# Mutating a minibinder against Ubiquitin-related modifier 1

The target is Ubiquitin-related modifier 1: MSDAAKGAAGPTIPITIEFTGGLELLFGNERKHKVSLPASMEDGNPTNIAYLLPYLVDNLMQDQRKEMFIMEDNVRPGILVLINDADWELEGEEKYELQAGDNIVFVSTLHGG

The starting binder: SPAASEELRRILRRALRIRLERRGYNFSDEEIDRLVEFFLSSNITWSEFIRLIDEFLDEGVNSPEELLERLRRYRRRRQ

Predicted structure:
């Protein structure tokens, strides 16, 4: 749908989430997910990745072993988070404020193949 | 599958290239690939790999060949 570009029906932001390196198995074996998030959190602050992480667990995750993705409110060690191809460390990690059209990749760097 | 392995390699090469470019380094595709292949063949986390690269660059290492030598030396000490 292209209606996310309008933003008229309440402030939402469309983003693409990708899981790879084996993480897609936790999310129905589907690599790419398009979601629309509120532009602001309930506290009025702009929606950030700290909001996104529990959202993914609560709304997209199919596997009951949440610790395979999240530990102590953050991604499990060994998971690389990319914001438009850049390591999220370069962008402020969980405090990064999501922008419409962002592509967020979660990739397990535990080696396959 | 080889396709999944190649996709992971592409992702890591791009992430590493962006980080190096932000530090002012423009290594060739082959040099980036060698660094990623070192990571994939090692038992270290991506975070530790990046920390080591940043540390060596901060120390004045400015060639991919010297970076690889420093990384291989690090691996030998851990094995």
């Amino acid at each position: 749908m292209s209606d996310a570009a309008k933003g008229a029906a309440g402030p939402t932001i469309p983003i693409t989430i990708e899981f790879t390196g084996g993480l897609e198995l936790l999310f129905g074996n589907e690599r790419k997910h398009k979601v629309s998030l509120p532009a602001s959190m309930e506290d009025g602050n702009p929606t950030n990745i700290a909001y996104l992480l529990p959202y993914l667990v609560d709304n997209l995750m199919q596997d009951q072993r949440k610790e395979m993705f999240i530990m102590e409110d953050n991604v499990r060690p060994g998971i690389l988070v990319l914001i438009n191809d850049a390591d999220w460390e370069l962008e402020g990690e969980e405090k990064y404020e999501l922008q419409a059209g962002d592509n967020i990749v979660f990739v397990s760097t535990l080696h396959g193949g | 599958s080889p396709a999944a392995s190649e996709e992971l390699r592409r992702i890591l090469r791009r992430a590493l290239r962006i980080r190096l470019e932000r530090r002012g380094y423009n290594f060739s595709d082959e040099e980036i690939d060698r660094l990623v292949e070192f990571f994939l063949s090692s038992n270290i986390t991506w975070s530790e790999f990046i920390r080591l690269i940043d540390e060596f660059l901060d120390e004045g290492v400015n060639s991919p060949e010297e970076l690889l030598e420093r990384l291989r030396r690090y691996r030998r000490r851990r094995q």

None of these binders has been made or assayed, so every structure and binding effect described is a computational prediction.

## Leu8 to Glu, Thr45 to Glu

The candidate scores below the starting binder, which is the incumbent. In the binder's first helix, Leu8 grazes target Val107 and Ser108, whereas Glu8 only brushes target Gly21. Glu45, in a binder loop, makes slight new contact with target Leu110. Neither acid finds a polar partner, which may explain the loss.

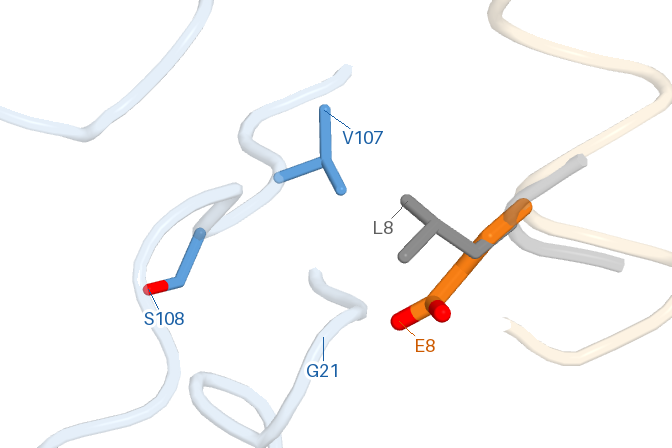
Leu8 to Glu near target Gly21, Val107 and Ser108, with the old side chain gray, the new one orange and target residues blue. Here and below, any dashes link polar atoms that lie close in one sampled model; the text follows the consensus of the predictions, so the two can differ.

## Leu8 to Glu, Arg10 to Gln

These first-helix mutations are expected to reduce affinity. The pose shifts, Glu8 hydrogen-bonds to target Thr20 and the Gly21 backbone, and binder Ala15 settles against target Leu82. Position 10 has no steady contact before or after. The added interactions do not explain the decline.

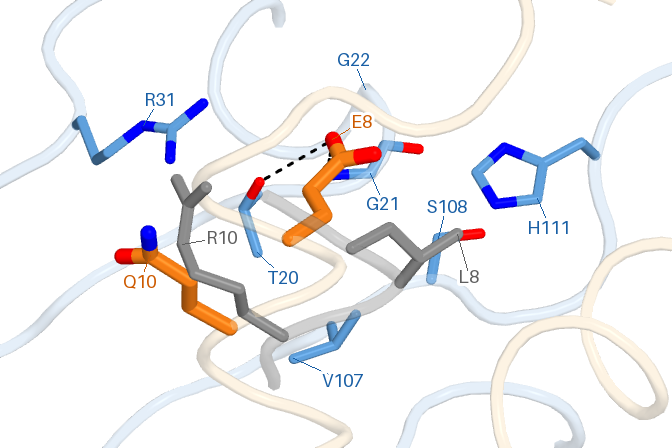
Leu8 to Glu and Arg10 to Gln, with target Thr20, Gly21, Arg31 and Val107.

## Glu7 to Asn, Arg19 to Tyr, Phe39 to Tyr, Leu40 to Tyr

This candidate scores far below the incumbent. The first helix loses salt bridges from Glu7 to target Arg31 and from Arg19 to target Glu89. Asn7 instead hydrogen-bonds to target Thr20, and Tyr19 merely skims target Leu90. In the second helix, Tyr39 hydrogen-bonds to target His111, while Tyr40 has no steady contact. The neutral replacements may compensate poorly for the lost charge pairs.

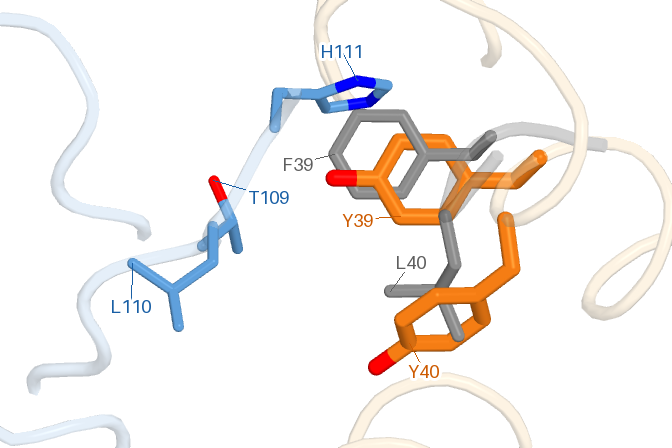
Phe39 to Tyr and Leu40 to Tyr beside target Thr109, Leu110 and His111.

## Arg22 to Met, Phe39 to Tyr

A large reduction in affinity is expected. In the first helix, Met22 preserves the packing of Arg22 against target Leu90 but cannot keep its salt bridge to target Glu91. Tyr39 turns a faint contact with target Thr109 into a hydrogen bond. The missing charge is a plausible cause, though the tyrosine could contribute.

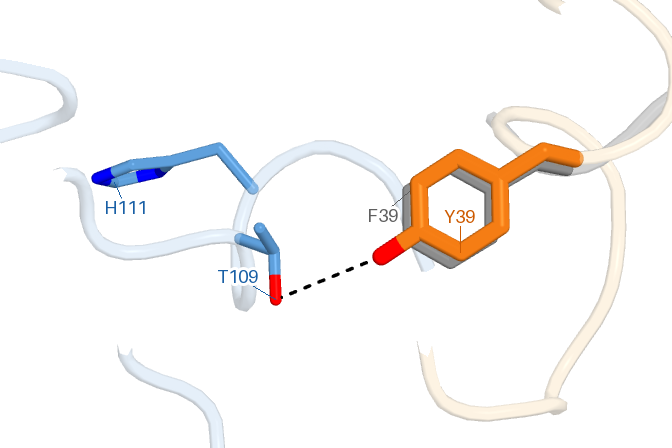
Phe39 to Tyr near target Thr109 and His111.

## Ser5 to Gln, Ile18 to Leu

The pair scores far below the incumbent. Loop position 5 stays off the interface, and Leu18, in the first helix, rests against target Asp85 and Ala86 just as Ile18 does. The differently branched side chain might fit less well, but the contacts reveal no cause.

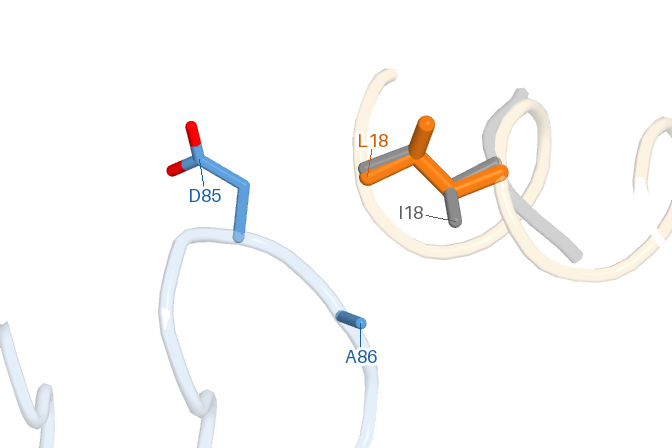
Ile18 to Leu against target Asp85 and Ala86.

## Arg19 to Gln, Ile50 to Gln

Here the mutations are expected to reduce affinity. Gln19 gives up the salt bridge to target Glu89 and most of the packing on target Leu90. In the third helix, Gln50 newly meets target Asp87, and binder Arg22 and Ser47 gain hydrogen bonds. These gains apparently fall short of replacing the arginine.

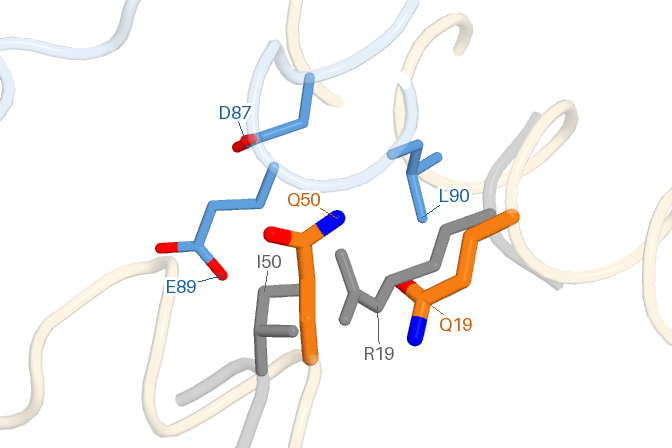
Arg19 to Gln and Ile50 to Gln, with target Asp87, Glu89 and Leu90.

## Leu8 to Ser, Leu40 to Arg

This combination scores far below the incumbent. Ser8 exchanges light contact with target Val107 and Ser108 for a hydrogen bond to the target's Gly21 backbone. Arg40, like Leu40, only grazes target His111. Such modest changes leave the large drop unexplained.

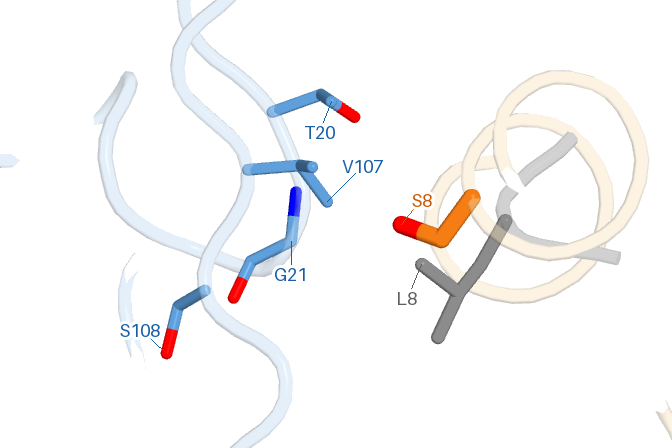
Leu8 to Ser among target Thr20, Gly21, Val107 and Ser108.

## Glu7 to Ala, Ile11 to Pro, Arg22 to Tyr, Phe39 to Arg

The candidate is expected to reduce affinity sharply. Its placement on the target is too uncertain to assign contacts. It removes the side chains that pair with target Arg31 and Glu91, and puts a charge where Phe39 skims target Thr109. Proline, lacking a backbone hydrogen-bond donor, may also disrupt the first helix.

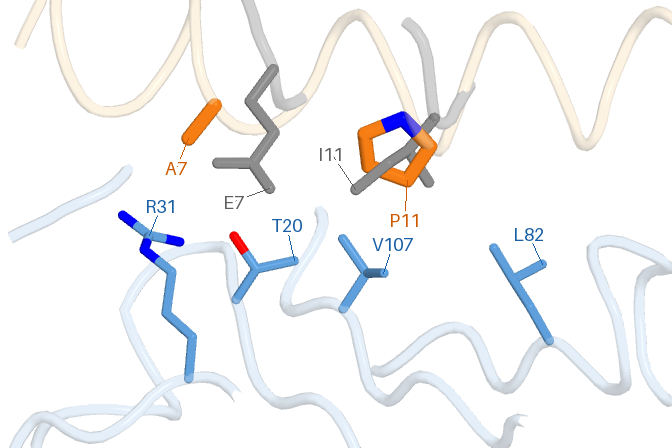
Ile11 to Pro and Glu7 to Ala, with target Thr20, Arg31, Leu82 and Val107.

## Ala3 to Asn, Glu7 to His, Leu8 to Glu, Ser47 to Arg

These mutations score above the incumbent, and all are carried forward. His7 gives up the salt bridge to target Arg31 but still packs against it, and hydrogen-bonds to target Glu18. Glu8 nestles against target Gly21 and hydrogen-bonds to its backbone, while binder Arg19 adds a salt bridge to target Asp87. Asn3 in a loop and Arg47 in the third helix make no steady contact. Since Glu8 also appears in two weaker-scoring candidates, its benefit, if any, seems to depend on context.

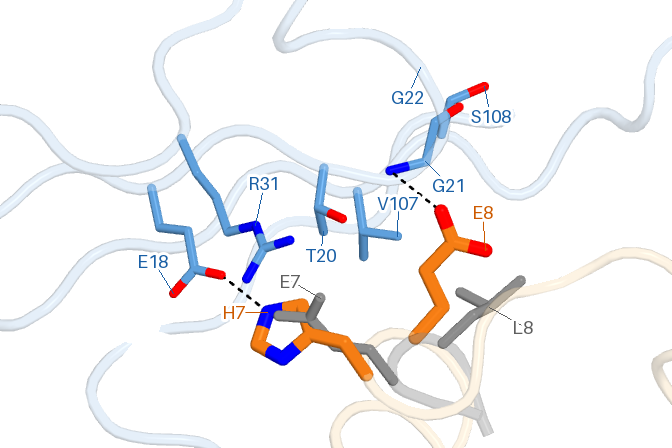
Glu7 to His and Leu8 to Glu beside target Glu18, Thr20, Gly21 and Arg31.

## Glu8 to Pro, Arg22 to Tyr

Against the new incumbent, this pair is expected to reduce affinity greatly. Pro8 loses the hydrogen bond to target Gly21 and may strain the helix. Tyr22 keeps contact with target Leu90 but forfeits the Glu91 salt bridge. As the pose shifts, binder Arg19 releases target Asp87, and binder Arg47 pairs with target Glu93.

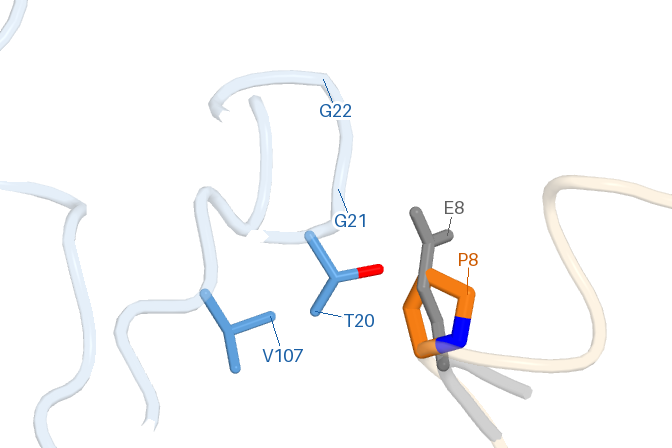
Glu8 to Pro near target Thr20, Gly21 and Val107.

## Thr45 to Glu, Leu57 to Val

The candidate scores about level with the incumbent, which is retained. Neither loop position 45 nor third-helix position 57 touches the target steadily with either side chain, consistent with the lack of change.

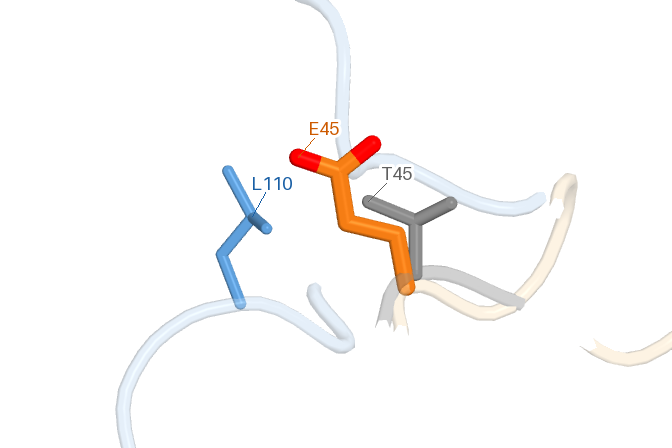
Thr45 to Glu, with target Leu110.

## His7 to Glu, Phe39 to Trp

This candidate scores below the incumbent. Glu7 still lies against target Arg31 but loses the hydrogen bond to target Glu18. The larger Trp39 extends its packing from target Thr109 to His111, while binder Arg19 parts from target Asp87. The extra aromatic surface seems not to offset the polar losses.

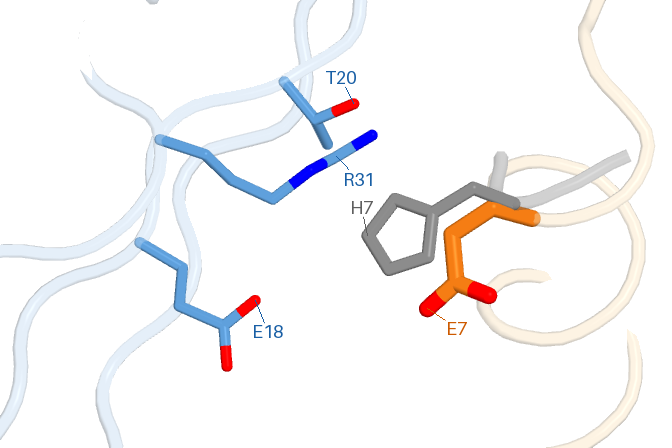
His7 to Glu near target Glu18, Thr20 and Arg31.

## Ile18 to Trp, Arg19 to Phe

Two aromatic mutations in the first helix are expected to reduce affinity steeply. Trp18 keeps target Asp85 and Ala86 and reaches Leu90, but Phe19 makes none of the arginine's contacts with target Asp87, Glu89 and Leu90. Binder Arg22 also loses its salt bridge, and Glu8 its backbone hydrogen bond, despite added packing at positions 8 and 11. This acidic patch appears to favor charge over bulk.

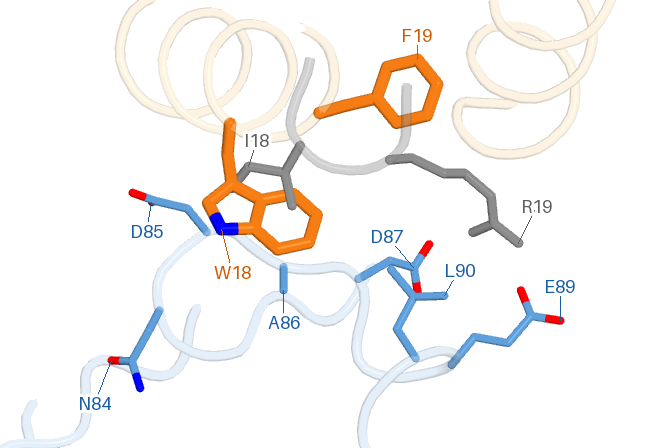
Ile18 to Trp and Arg19 to Phe, with target Asp85, Ala86, Asp87, Glu89 and Leu90.

## His7 to Glu, Ala15 to Ile, Arg22 to Val, Trp46 to Phe

The set scores far below the incumbent. No reliable bound structure emerges, so any explanation is tentative. Ile15 adds bulk where alanine already meets target Leu82, and Val22 cannot pair with target Glu91. Phe46 lacks the ring nitrogen that lets Trp46, in the third helix, hydrogen-bond to target Asp87.

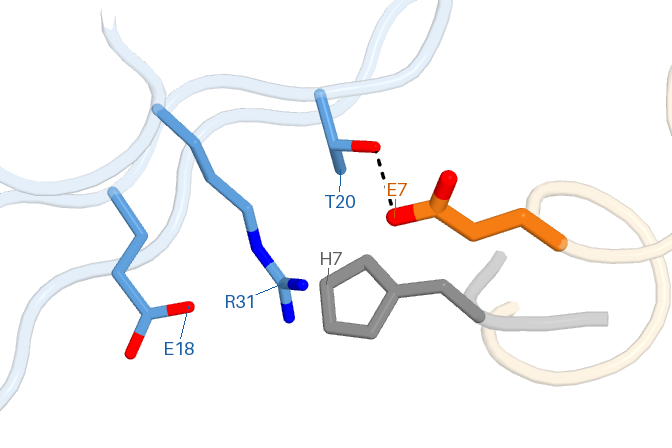
His7 to Glu, with target Glu18, Thr20 and Arg31.

## Pro2 to Phe, His7 to Glu, Leu57 to Val, Glu69 to Ala

Together these are expected to reduce affinity. Of the four positions, only 7 contacts the target. Glu7 regains the salt bridge to target Arg31, but now sits close to the like-charged target Glu18, with which histidine forms a hydrogen bond. That exchange is the likeliest cause, although the other mutations could act indirectly.

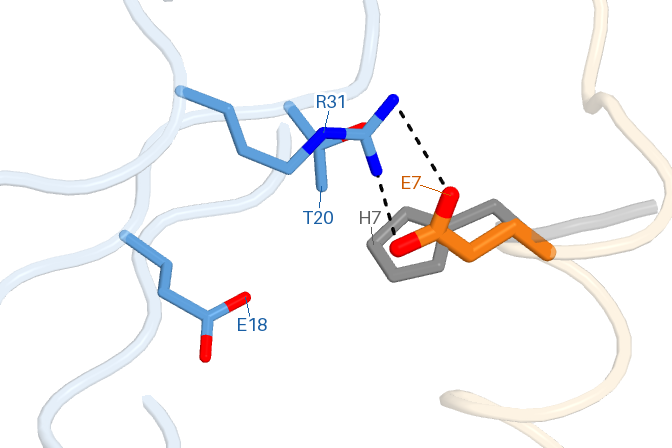
His7 to Glu alongside target Glu18, Thr20 and Arg31.

## Arg22 to Asp, Phe39 to Tyr

The result scores far below the incumbent. Asp22 is short and negative, so it scarcely reaches target Leu90 and cannot pair with target Glu91. Binder Arg19 loses its link to target Asp87 as well. Tyr39 adds a hydrogen bond to target Thr109, apparently too little to rescue the charge reversal.

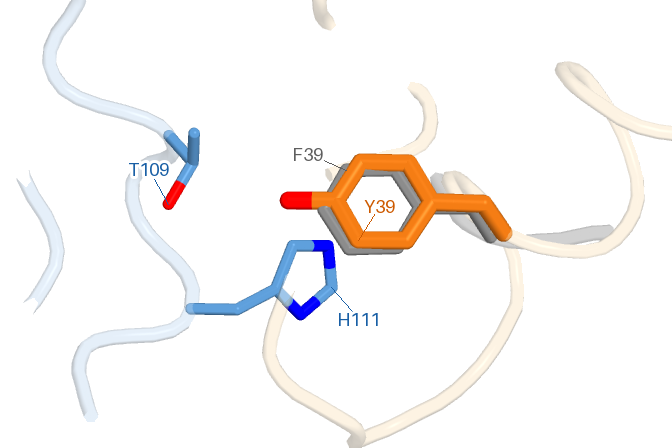
Phe39 to Tyr beside target Thr109 and His111.

## Ile11 to Leu, Thr45 to Glu

This pair is expected to enhance affinity, and the candidate becomes the incumbent. In the first helix, Ile11 only brushes target Glu18, Thr20, Leu82, Val105 and Val107, whereas Leu11 packs against Leu82. Glu45 has no steady contact and brings no gain in its earlier pairings, so a better hydrophobic fit at position 11 is the probable source.

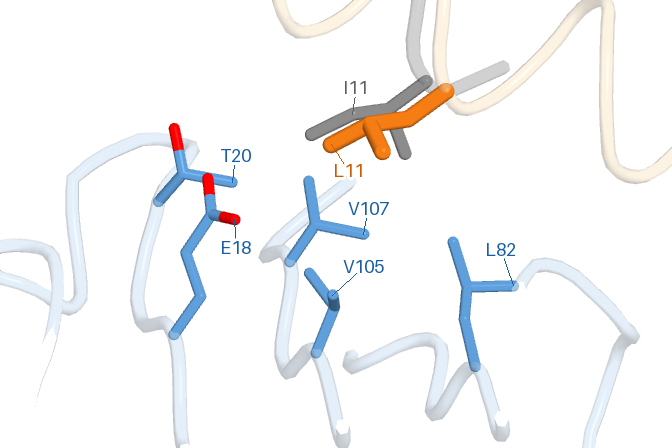
Ile11 to Leu among target Glu18, Thr20, Leu82, Val105 and Val107.

## Pro2 to Arg, Asn62 to Thr

These mutations are expected to leave affinity essentially unchanged, and the incumbent stays. Both lie in binder loops that make no steady target contact at these positions, before or after.

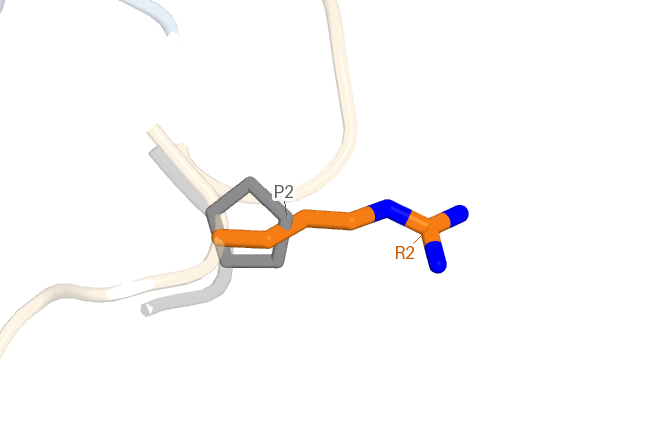
Pro2 to Arg, with no target residue close enough to draw.

## Trp46 to Asp, Ile50 to His

This third-helix pair scores far below the incumbent. The binding arrangement is too uncertain to read new contacts. Trp46 packs on target Leu80 and hydrogen-bonds to target Asp87; aspartate offers little hydrophobic surface and could repel that acid. Ile50 only skims target Glu89, making position 46 the stronger suspect.

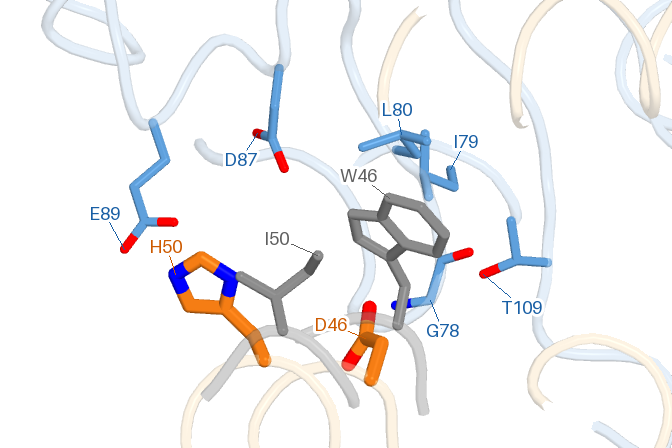
Trp46 to Asp and Ile50 to His laid onto the incumbent's pose, near target Leu80, Asp87 and Glu89.

## The resulting binder

The best design carries Ala3 to Asn, Glu7 to His, Leu8 to Glu, Ile11 to Leu, Thr45 to Glu and Ser47 to Arg. It scores above the starting binder and has a confidently predicted interface.

Its sequence is: SPNASEHERRLLRRALRIRLERRGYNFSDEEIDRLVEFFLSSNIEWREFIRLIDEFLDEGVNSPEELLERLRRYRRRRQ

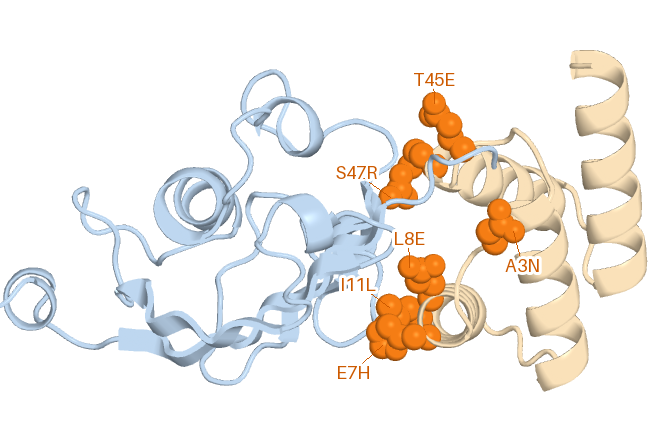
The whole complex, with the target pale blue, the binder pale orange and side chains that differ from the start as orange spheres.

## What the predictions favor

The binder's first helix carries most of the interface. The predictions favor arginines at 14, 19 and 22, pairing with target Asp85, Glu89 and Glu91, with the latter two arginines also packing on target Leu90. Every candidate replacing Arg19 or Arg22 scores lower, though always alongside other mutations; Arg14 is never varied.

Earlier in that helix, they favor histidine at 7, between target Glu18 and Arg31, and the best design uses Glu8 to hydrogen-bond to target Thr20 and the Gly21 backbone. The preferred hydrophobic residues are leucine at 11 against target Leu82 and isoleucine at 18 against target Asp85 and Ala86. From the other helices, Phe39 rests on target Thr109 and Gly113, while Trp46 combines packing on target Leu80 with a hydrogen bond to Asp87.

The predictions argue against removing the arginine charges, placing an acid at 7, introducing proline into the first helix or replacing Trp46. Larger aromatics at 39 add contacts, yet no candidate containing one improves.